Side-chain choices in a minibinder for a DUF7053 protein

The target, a DUF7053 domain-containing protein from Leotiomycetes: MASILWSTHEVTTETPLSASATRSSALALLHDHATFQSQQPLVTHNEPISAPPKDSFLATKALSFCPEGTEPEYRSVTIEVPMGIFGTSTIVTHSAFVNTNDGMIVAFQAPMSLNGWSRWSVVKTESEGKAGLLLREQATLTGLRFLMPFVVGTEKKSHKEFQLNFAKRLESEVDGGAPGT

The starting design, a 68-residue minibinder: DEEFEEEEEGLYEFLREVTKHLNVEEMKSFLEIAVDVLFAFQLPPASPSSIRFVRRIIEIFEEAARAQ

Here is the predicted structure of the unmutated complex.
Amino acid sequence: MASILWSTHEVTTETPLSASATRSSALALLHDHATFQSQQPLVTHNEPISAPPKDSFLATKALSFCPEGTEPEYRSVTIEVPMGIFGTSTIVTHSAFVNTNDGMIVAFQAPMSLNGWSRWSVVKTESEGKAGLLLREQATLTGLRFLMPFVVGTEKKSHKEFQLNFAKRLESEVDGGAPGT
Amino acid sequence: DEEFEEEEEGLYEFLREVTKHLNVEEMKSFLEIAVDVLFAFQLPPASPSSIRFVRRIIEIFEEAARAQ
Repeated sequence: MASILWSTHEVTTETPLSASATRSSALALLHDHATFQSQQPLVTHNEPISAPPKDSFLATKALSFCPEGTEPEYRSVTIEVPMGIFGTSTIVTHSAFVNTNDGMIVAFQAPMSLNGWSRWSVVKTESEGKAGLLLREQATLTGLRFLMPFVVGTEKKSHKEFQLNFAKRLESEVDGGAPGT
Repeated sequence: DEEFEEEEEGLYEFLREVTKHLNVEEMKSFLEIAVDVLFAFQLPPASPSSIRFVRRIIEIFEEAARAQ
């Protein structure tokens, strides 16, 4: 029954980090959830929010990843989309963040019952004896079947661009970081 | 990737056809719903690529409104 209207898709996006990146610097940037949200275009506001009901998708999914006795960080983000002669649309989404030893997990709930979660990880690589770091996102997206091709295709492009910008931001913070910060 | 590009063009052609049957107020209502849905698919995180995709859709609606 659900598989007729709904489908679930998995998407992996990977981007090498620069030679100057360290595991600790990459994790510090991922664990800064406010900055993670603010890197999205058209974001006008983001803030922590109260935990949603325990039976909600966000709480159920996020708590399933939390170590015993810990809580996710719940956040909202507000996006304002100018629509030319049609005015401006305001979109508010809710997410749950759970930091992990190698990255973080983000769950989200969006309109039209689109929901998902992703695991972000900083992965050590070795190519021809040369060590490096890779930013990996493994996303699981569930939504209306007829929309999912657009969702998956857009997510692949969007998250690759985000990862490239993340890598650039990480490089600049290592090079130009303020003393004591 | 090639599959997304074909579907993207198909979506644009569909929207151009649908807007022929809408007045400006109906276009605005439809666009508000479409933008909400499409930004749901970009989150989190959205990127400049996802903004360009949505902007293209807005342009199609603006062109249709001006034709009226």

The site was largely hydrophobic. The binder's first helix lay against a target helix bearing Phe150 and Thr154. Its second helix crossed target strands at Ile79, Val81, Ile91 and Leu114, and joined the third helix around the target's Met83 and Phe86. The loop between those two binder helices reached a more polar patch, including the target's Gln40, Ser158 and His159.

All structures and effects described here were predicted, and none came from a binding measurement. Each design was built on, and compared with, the best one so far, called the parent.

1. P45G, in the binder's loop, was expected to enhance affinity. Proline had rested against target residues including Phe36, Trp120 and Phe162, with a backbone hydrogen bond to His159. Glycine bonded instead to the target's Gln40 and Ser158, while binder Pro44 picked up target Phe36 and Val106. A more flexible backbone may have let the loop settle better. This design became the parent.

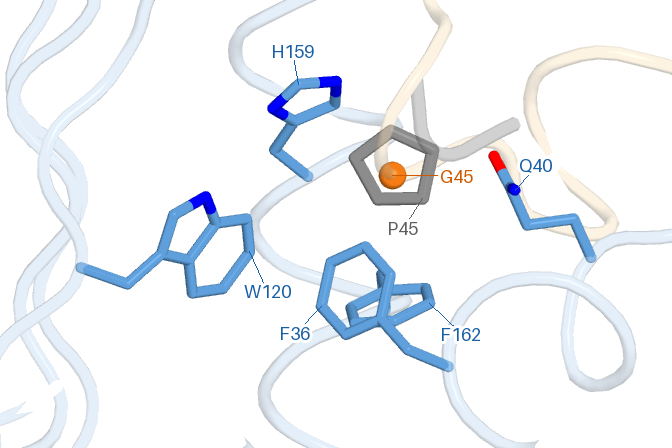
P45G, with the old residue in gray, the new one in orange, and target Phe36, Gln40, Trp120, His159 and Phe162 in blue. Dashes in these pictures mark polar contacts in a single prediction; a bond that most other predictions lack is treated as absent in the text.

2. F61L, in the third helix, was expected to reduce affinity sharply. The binder's phenylalanine had leaned on target Phe86, and with leucine the binder could not be placed reliably. Leucine is hydrophobic too, so the ring's size or flat shape probably mattered. The parent was kept.

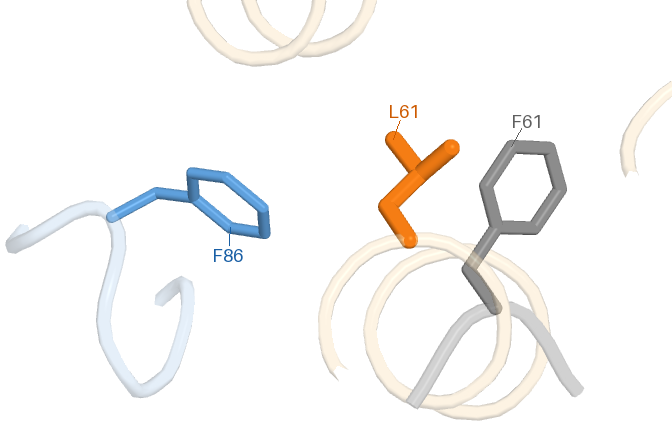
F61L beside target Phe86.

3. Pairing E62L with A65E in the third helix was expected to reduce affinity greatly. Binder Glu62 had hydrogen-bonded to the backbone of target Ile85 and touched Phe86, while binder Ala65 only grazed both. No dependable binding arrangement emerged, and the pair was dropped. Either the missing hydrogen-bonding group or the relocated charge could have been responsible.

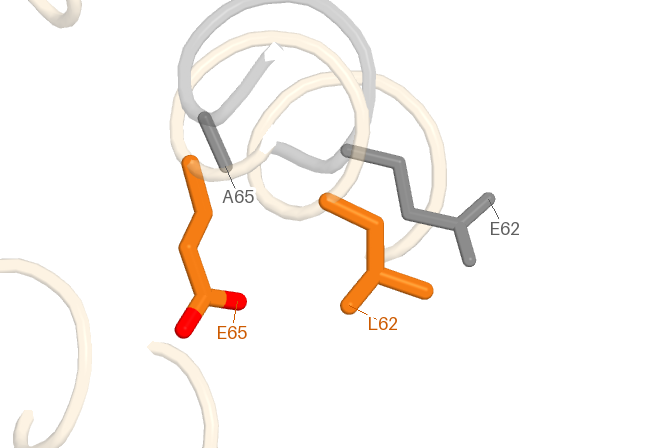
E62L and A65E, with the parent binder overlaid on the new pose.

4. V37I in the second helix and S49M in the third were together expected to reduce affinity. Isoleucine kept valine's contact with target Met112 but traded Leu114 for Leu147. Methionine lay against target Lys157, giving up serine's hydrogen bonds to Glu161, and binder Ser47 lost its bonds to target Ser158. These polar losses may explain the decline. Neither mutation was retained.

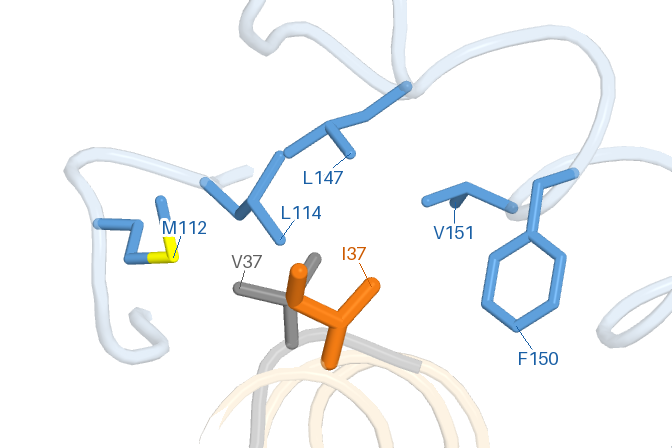
V37I among target Met112, Leu114, Leu147, Phe150 and Val151.

5. With L31A in the second helix and S50F in the third, affinity was expected to stay about the same. Leucine had covered target Met83 and Phe86, whereas alanine scarcely reached Met83. Phenylalanine replaced serine's hydrogen bond to target Ser158 with packing against Thr154, perhaps offsetting the loss. The parent stayed.

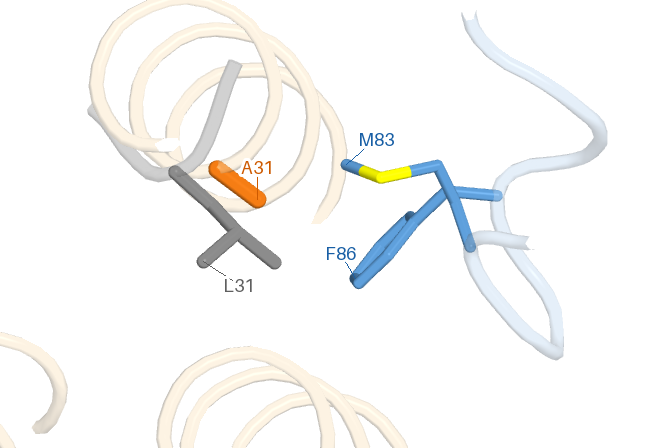
L31A near target Met83 and Phe86.

6. F39H in the second helix, combined with A46K in the loop, was expected to reduce affinity severely. Binder Phe39 had sat on target Ile79 and Ile91, and binder Ala46 had made a backbone hydrogen bond to target Gln40. The new complex was too uncertain to interpret and was set aside. A polar ring on hydrophobic strands, or a long charged side chain in the loop, may have fitted poorly.

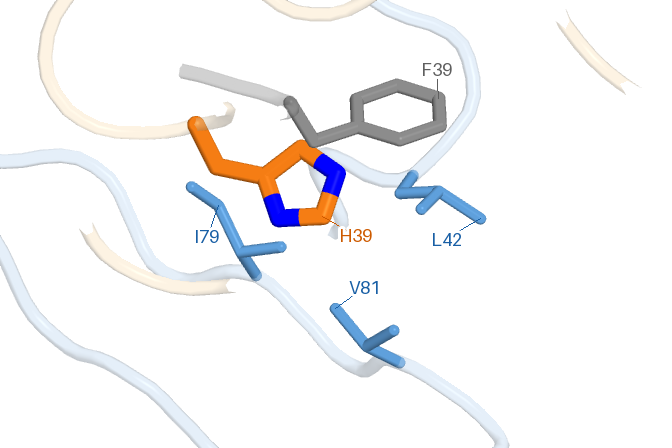
F39H with target Leu42, Ile79 and Val81, the parent binder overlaid on the new pose.

7. L31E, in the second helix, was expected to reduce affinity by a wide margin. Leucine had nestled against target Met83 and Phe86, and glutamate left the binder without a convincing position. Since alanine had been tolerated alongside S50F, charge on this hydrophobic patch was a likelier problem than the loss of leucine. The parent remained.

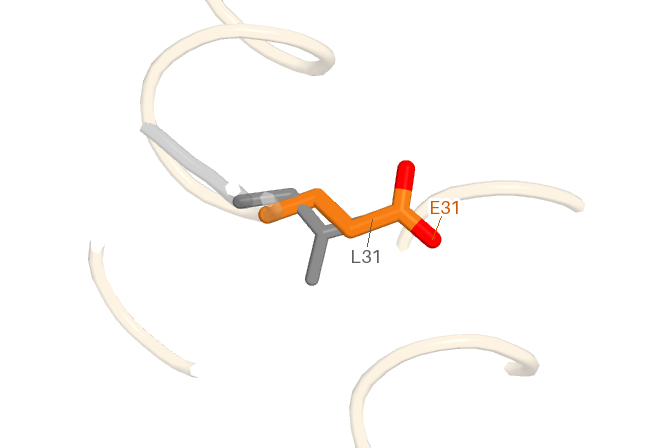
L31E, with the parent binder superimposed on the new pose.

8. P44Y in the loop and E62Y in the third helix were expected to reduce affinity steeply. The proline had fitted against target Phe36, Val106 and Phe108, and the glutamate had bonded to the backbone of target Ile85. A bulky tyrosine might have disturbed either site, but there was no trustworthy structure to show which. Both were discarded.

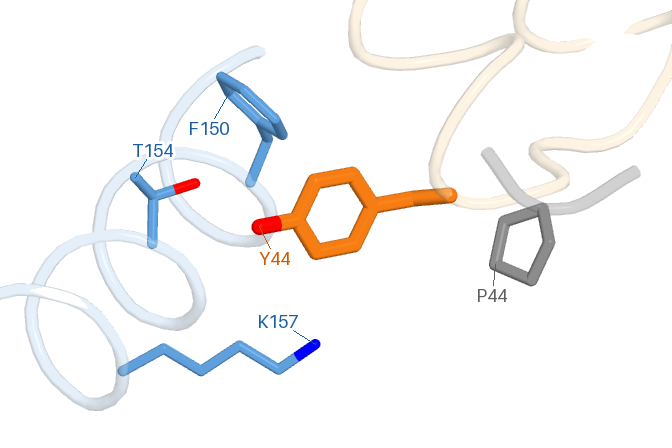
P44Y with target Phe150, Thr154 and Lys157, the parent binder overlaid on the new pose.

9. F4L, in the first helix, was expected to leave affinity essentially unchanged. Phenylalanine had touched target Gly153 and Thr154, and leucine touched Gly153 and Lys157. This spot seemed to accept either hydrophobic side chain. The parent kept Phe4.

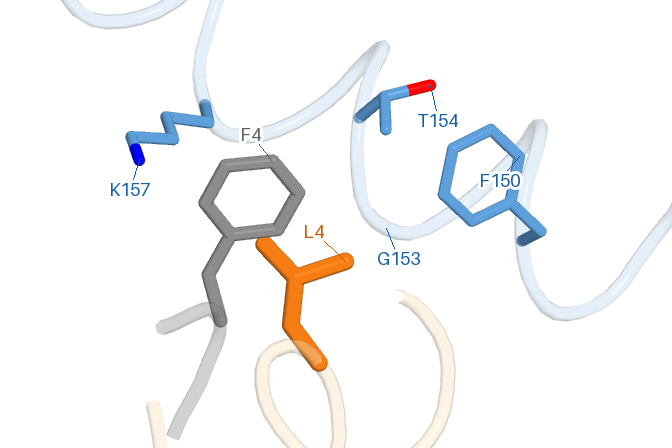
F4L alongside target Phe150, Gly153, Thr154 and Lys157.

10. The loop mutation L43V was expected to reduce affinity. Leucine had pressed against target Ile79 and Thr93, while valine only skimmed these and nearby residues. One carbon shorter, it apparently lacked the reach to fill the space, and it was not adopted.

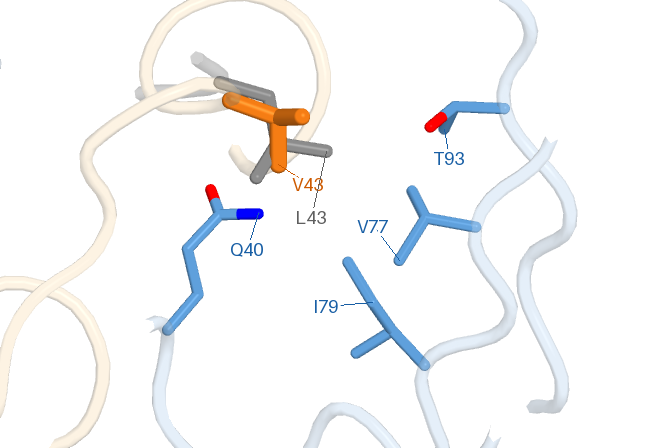
L43V with target Gln40, Val77, Ile79 and Thr93.

11. F39M, in the second helix, was expected to enhance affinity. Methionine met the same target residues as phenylalanine, Ile79 and Ile91, so the local contacts did not explain the gain. Its flexible chain may have eased the fit nearby, where binder Leu43 gained a backbone hydrogen bond to target Gln40. The mutation was carried forward.

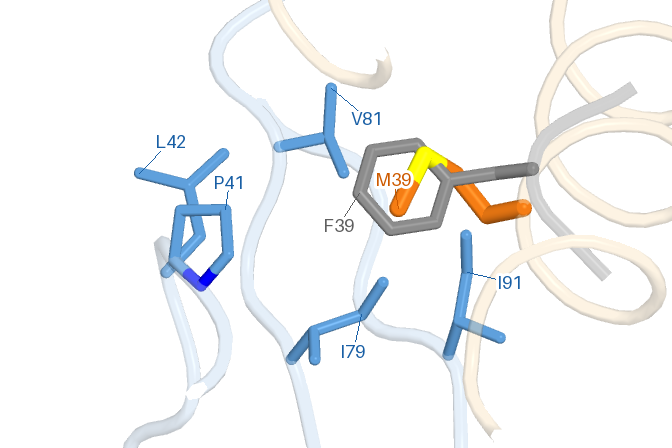
F39M among target Pro41, Leu42, Ile79, Val81 and Ile91.

12. For E32D, in the second helix, little change in affinity was expected. Glutamate had only brushed target Met83, and aspartate brushed Met83 and Ser89. Shortening a peripheral side chain while keeping its charge seemed to matter little, and the parent stood.

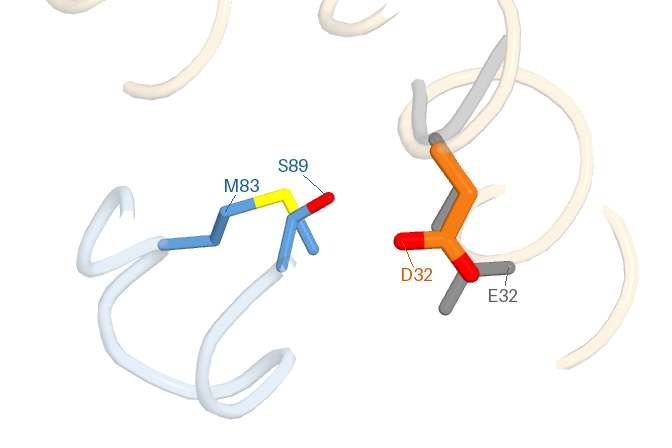
E32D near target Met83 and Ser89.

13. P44R, in the loop, was expected to reduce affinity drastically. Proline had been tucked against target Val106 and Phe108, and with arginine no reliable complex was found. A long, charged residue probably suited neither this hydrophobic spot nor the loop shape that proline supported. Proline stayed.

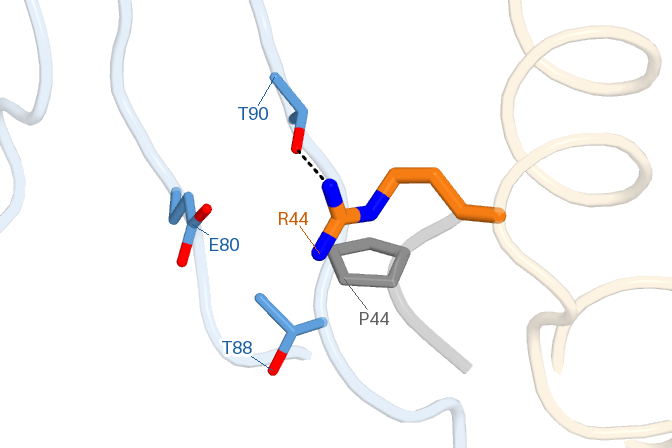
P44R with target Glu80, Thr88 and Thr90, the parent binder overlaid on the new pose.

14. E7M in the first helix and V37H in the second were jointly expected to enhance affinity. Methionine settled onto target Pro149 and Phe150, which glutamate had hardly reached. Where valine had touched target Pro111, histidine lay among Leu114, Gly143, Leu144, Leu147 and Val151 and hydrogen-bonded to the Leu144 backbone. Better packing at either position could have helped, though neither was tested alone. Both entered the parent.

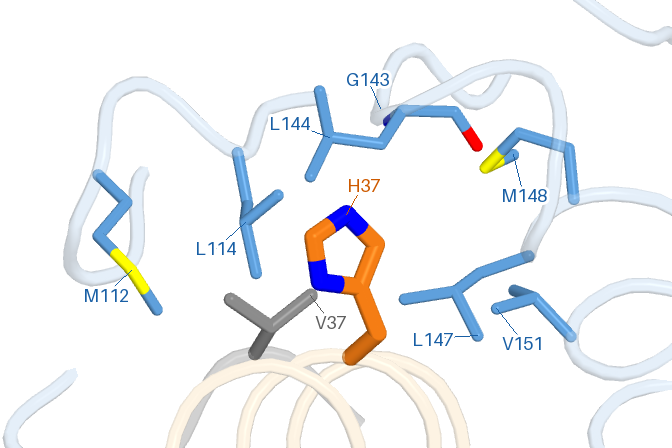
V37H among target Leu114, Gly143, Leu144, Leu147 and Val151.

15. S47Y in the loop, together with E62V in the third helix, was expected to reduce affinity. Serine had made a backbone hydrogen bond to target Ser158, whereas tyrosine leaned on Glu161 and Phe162. Valine touched target Ile85 and Phe86 but lacked glutamate's bond to the Ile85 backbone. The new packing apparently did not repay the lost hydrogen bonds, and the parent was kept.

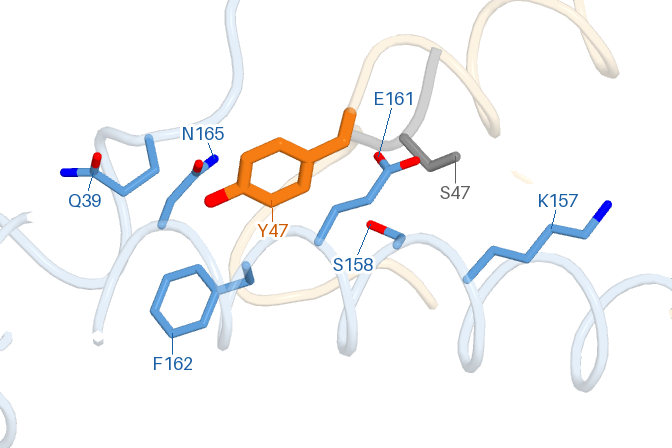
S47Y with target Lys157, Ser158, Glu161 and Phe162.

16. R55K and E62D, both in the third helix, were expected to have little effect on affinity. Arginine had hydrogen-bonded to the backbone of target Pro82, while lysine found no lasting partner. Aspartate preserved glutamate's bond to target Ile85, though it rested on Ile85 rather than Phe86. The arginine's bond thus looked dispensable. Neither mutation was carried forward.

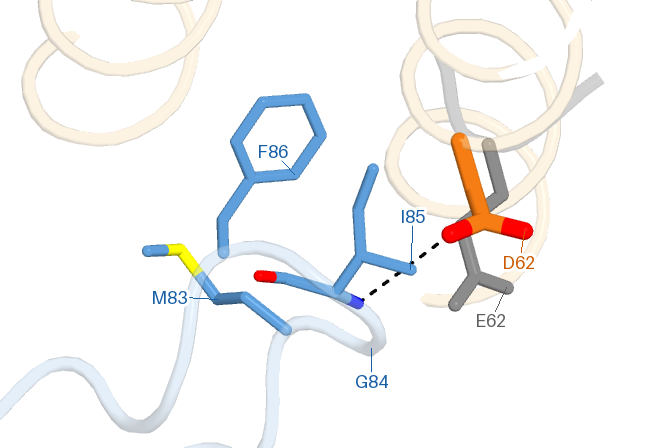
E62D beside target Met83, Gly84, Ile85 and Phe86.

17. Combining E8Q in the first helix with D36T in the second was expected to enhance affinity. Binder position 8 stayed at the fringe, near target Phe150. Threonine kept aspartate's contact with target Ile91 and added Pro111 and Met112, while binder Glu32 took over the hydrogen bond to target Ser89. An uncharged residue plausibly suited these nonpolar neighbours, although E8Q may also have contributed. This design became the parent.

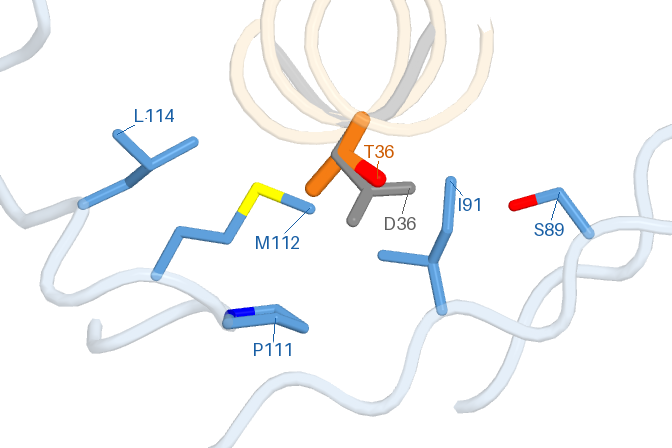
D36T among target Ser89, Ile91, Pro111, Met112 and Leu114.

18. F53V and E62D, both in the third helix, were expected to reduce affinity greatly. Phenylalanine had lain against target Phe150 and Thr154, while valine made no consistent contact. Aspartate lost glutamate's hydrogen bond to target Ile85. Because E62D had been tolerated alongside R55K in an earlier parent, the missing ring was the likelier cause. The pair was dropped.

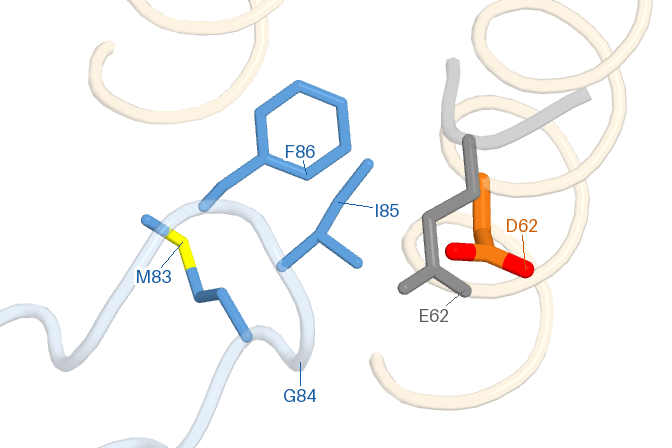
E62D with target Met83, Gly84, Ile85 and Phe86.

The best overall was design 17, which carried E7M, E8Q, D36T, V37H, F39M and P45G. Its interface was modelled with confidence, and its predicted affinity was far higher than that of the start.

Its sequence: DEEFEEMQEGLYEFLREVTKHLNVEEMKSFLEIAVTHLMAFQLPGASPSSIRFVRRIIEIFEEAARAQ

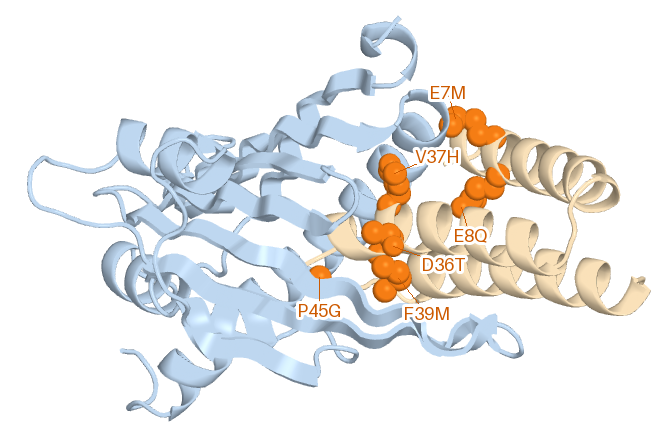
The final complex, with the target in pale blue, the binder in pale orange and the side chains that differ from the start as orange spheres.

The predictions favored broad hydrophobic coverage of this target. Aromatic rings suited binder position 61, against target Phe86, and probably position 53, against target Phe150. Along the target's strands, methionine was preferred to phenylalanine at binder position 39, and leucine to valine at 43. The best design also placed Met7 on target Phe150, Thr36 by target Pro111 and Met112, and His37 at the backbone of target Leu144, though each arrived as half of a pair.

In the binder's loop, the predictions favored proline at 44, glycine at 45 and probably a small residue such as serine at 47, with backbone hydrogen bonds to target Gln40 and Ser158. An acidic side chain at binder position 62, able to reach the backbone of target Ile85, also appeared useful, though it was never changed alone. The choices to avoid, on these predictions, were charged residues at the hydrophobic contacts of binder positions 31 and 44, smaller side chains at 43, 61 and probably 53, and mutation pairs that gave up several hydrogen bonds for extra packing.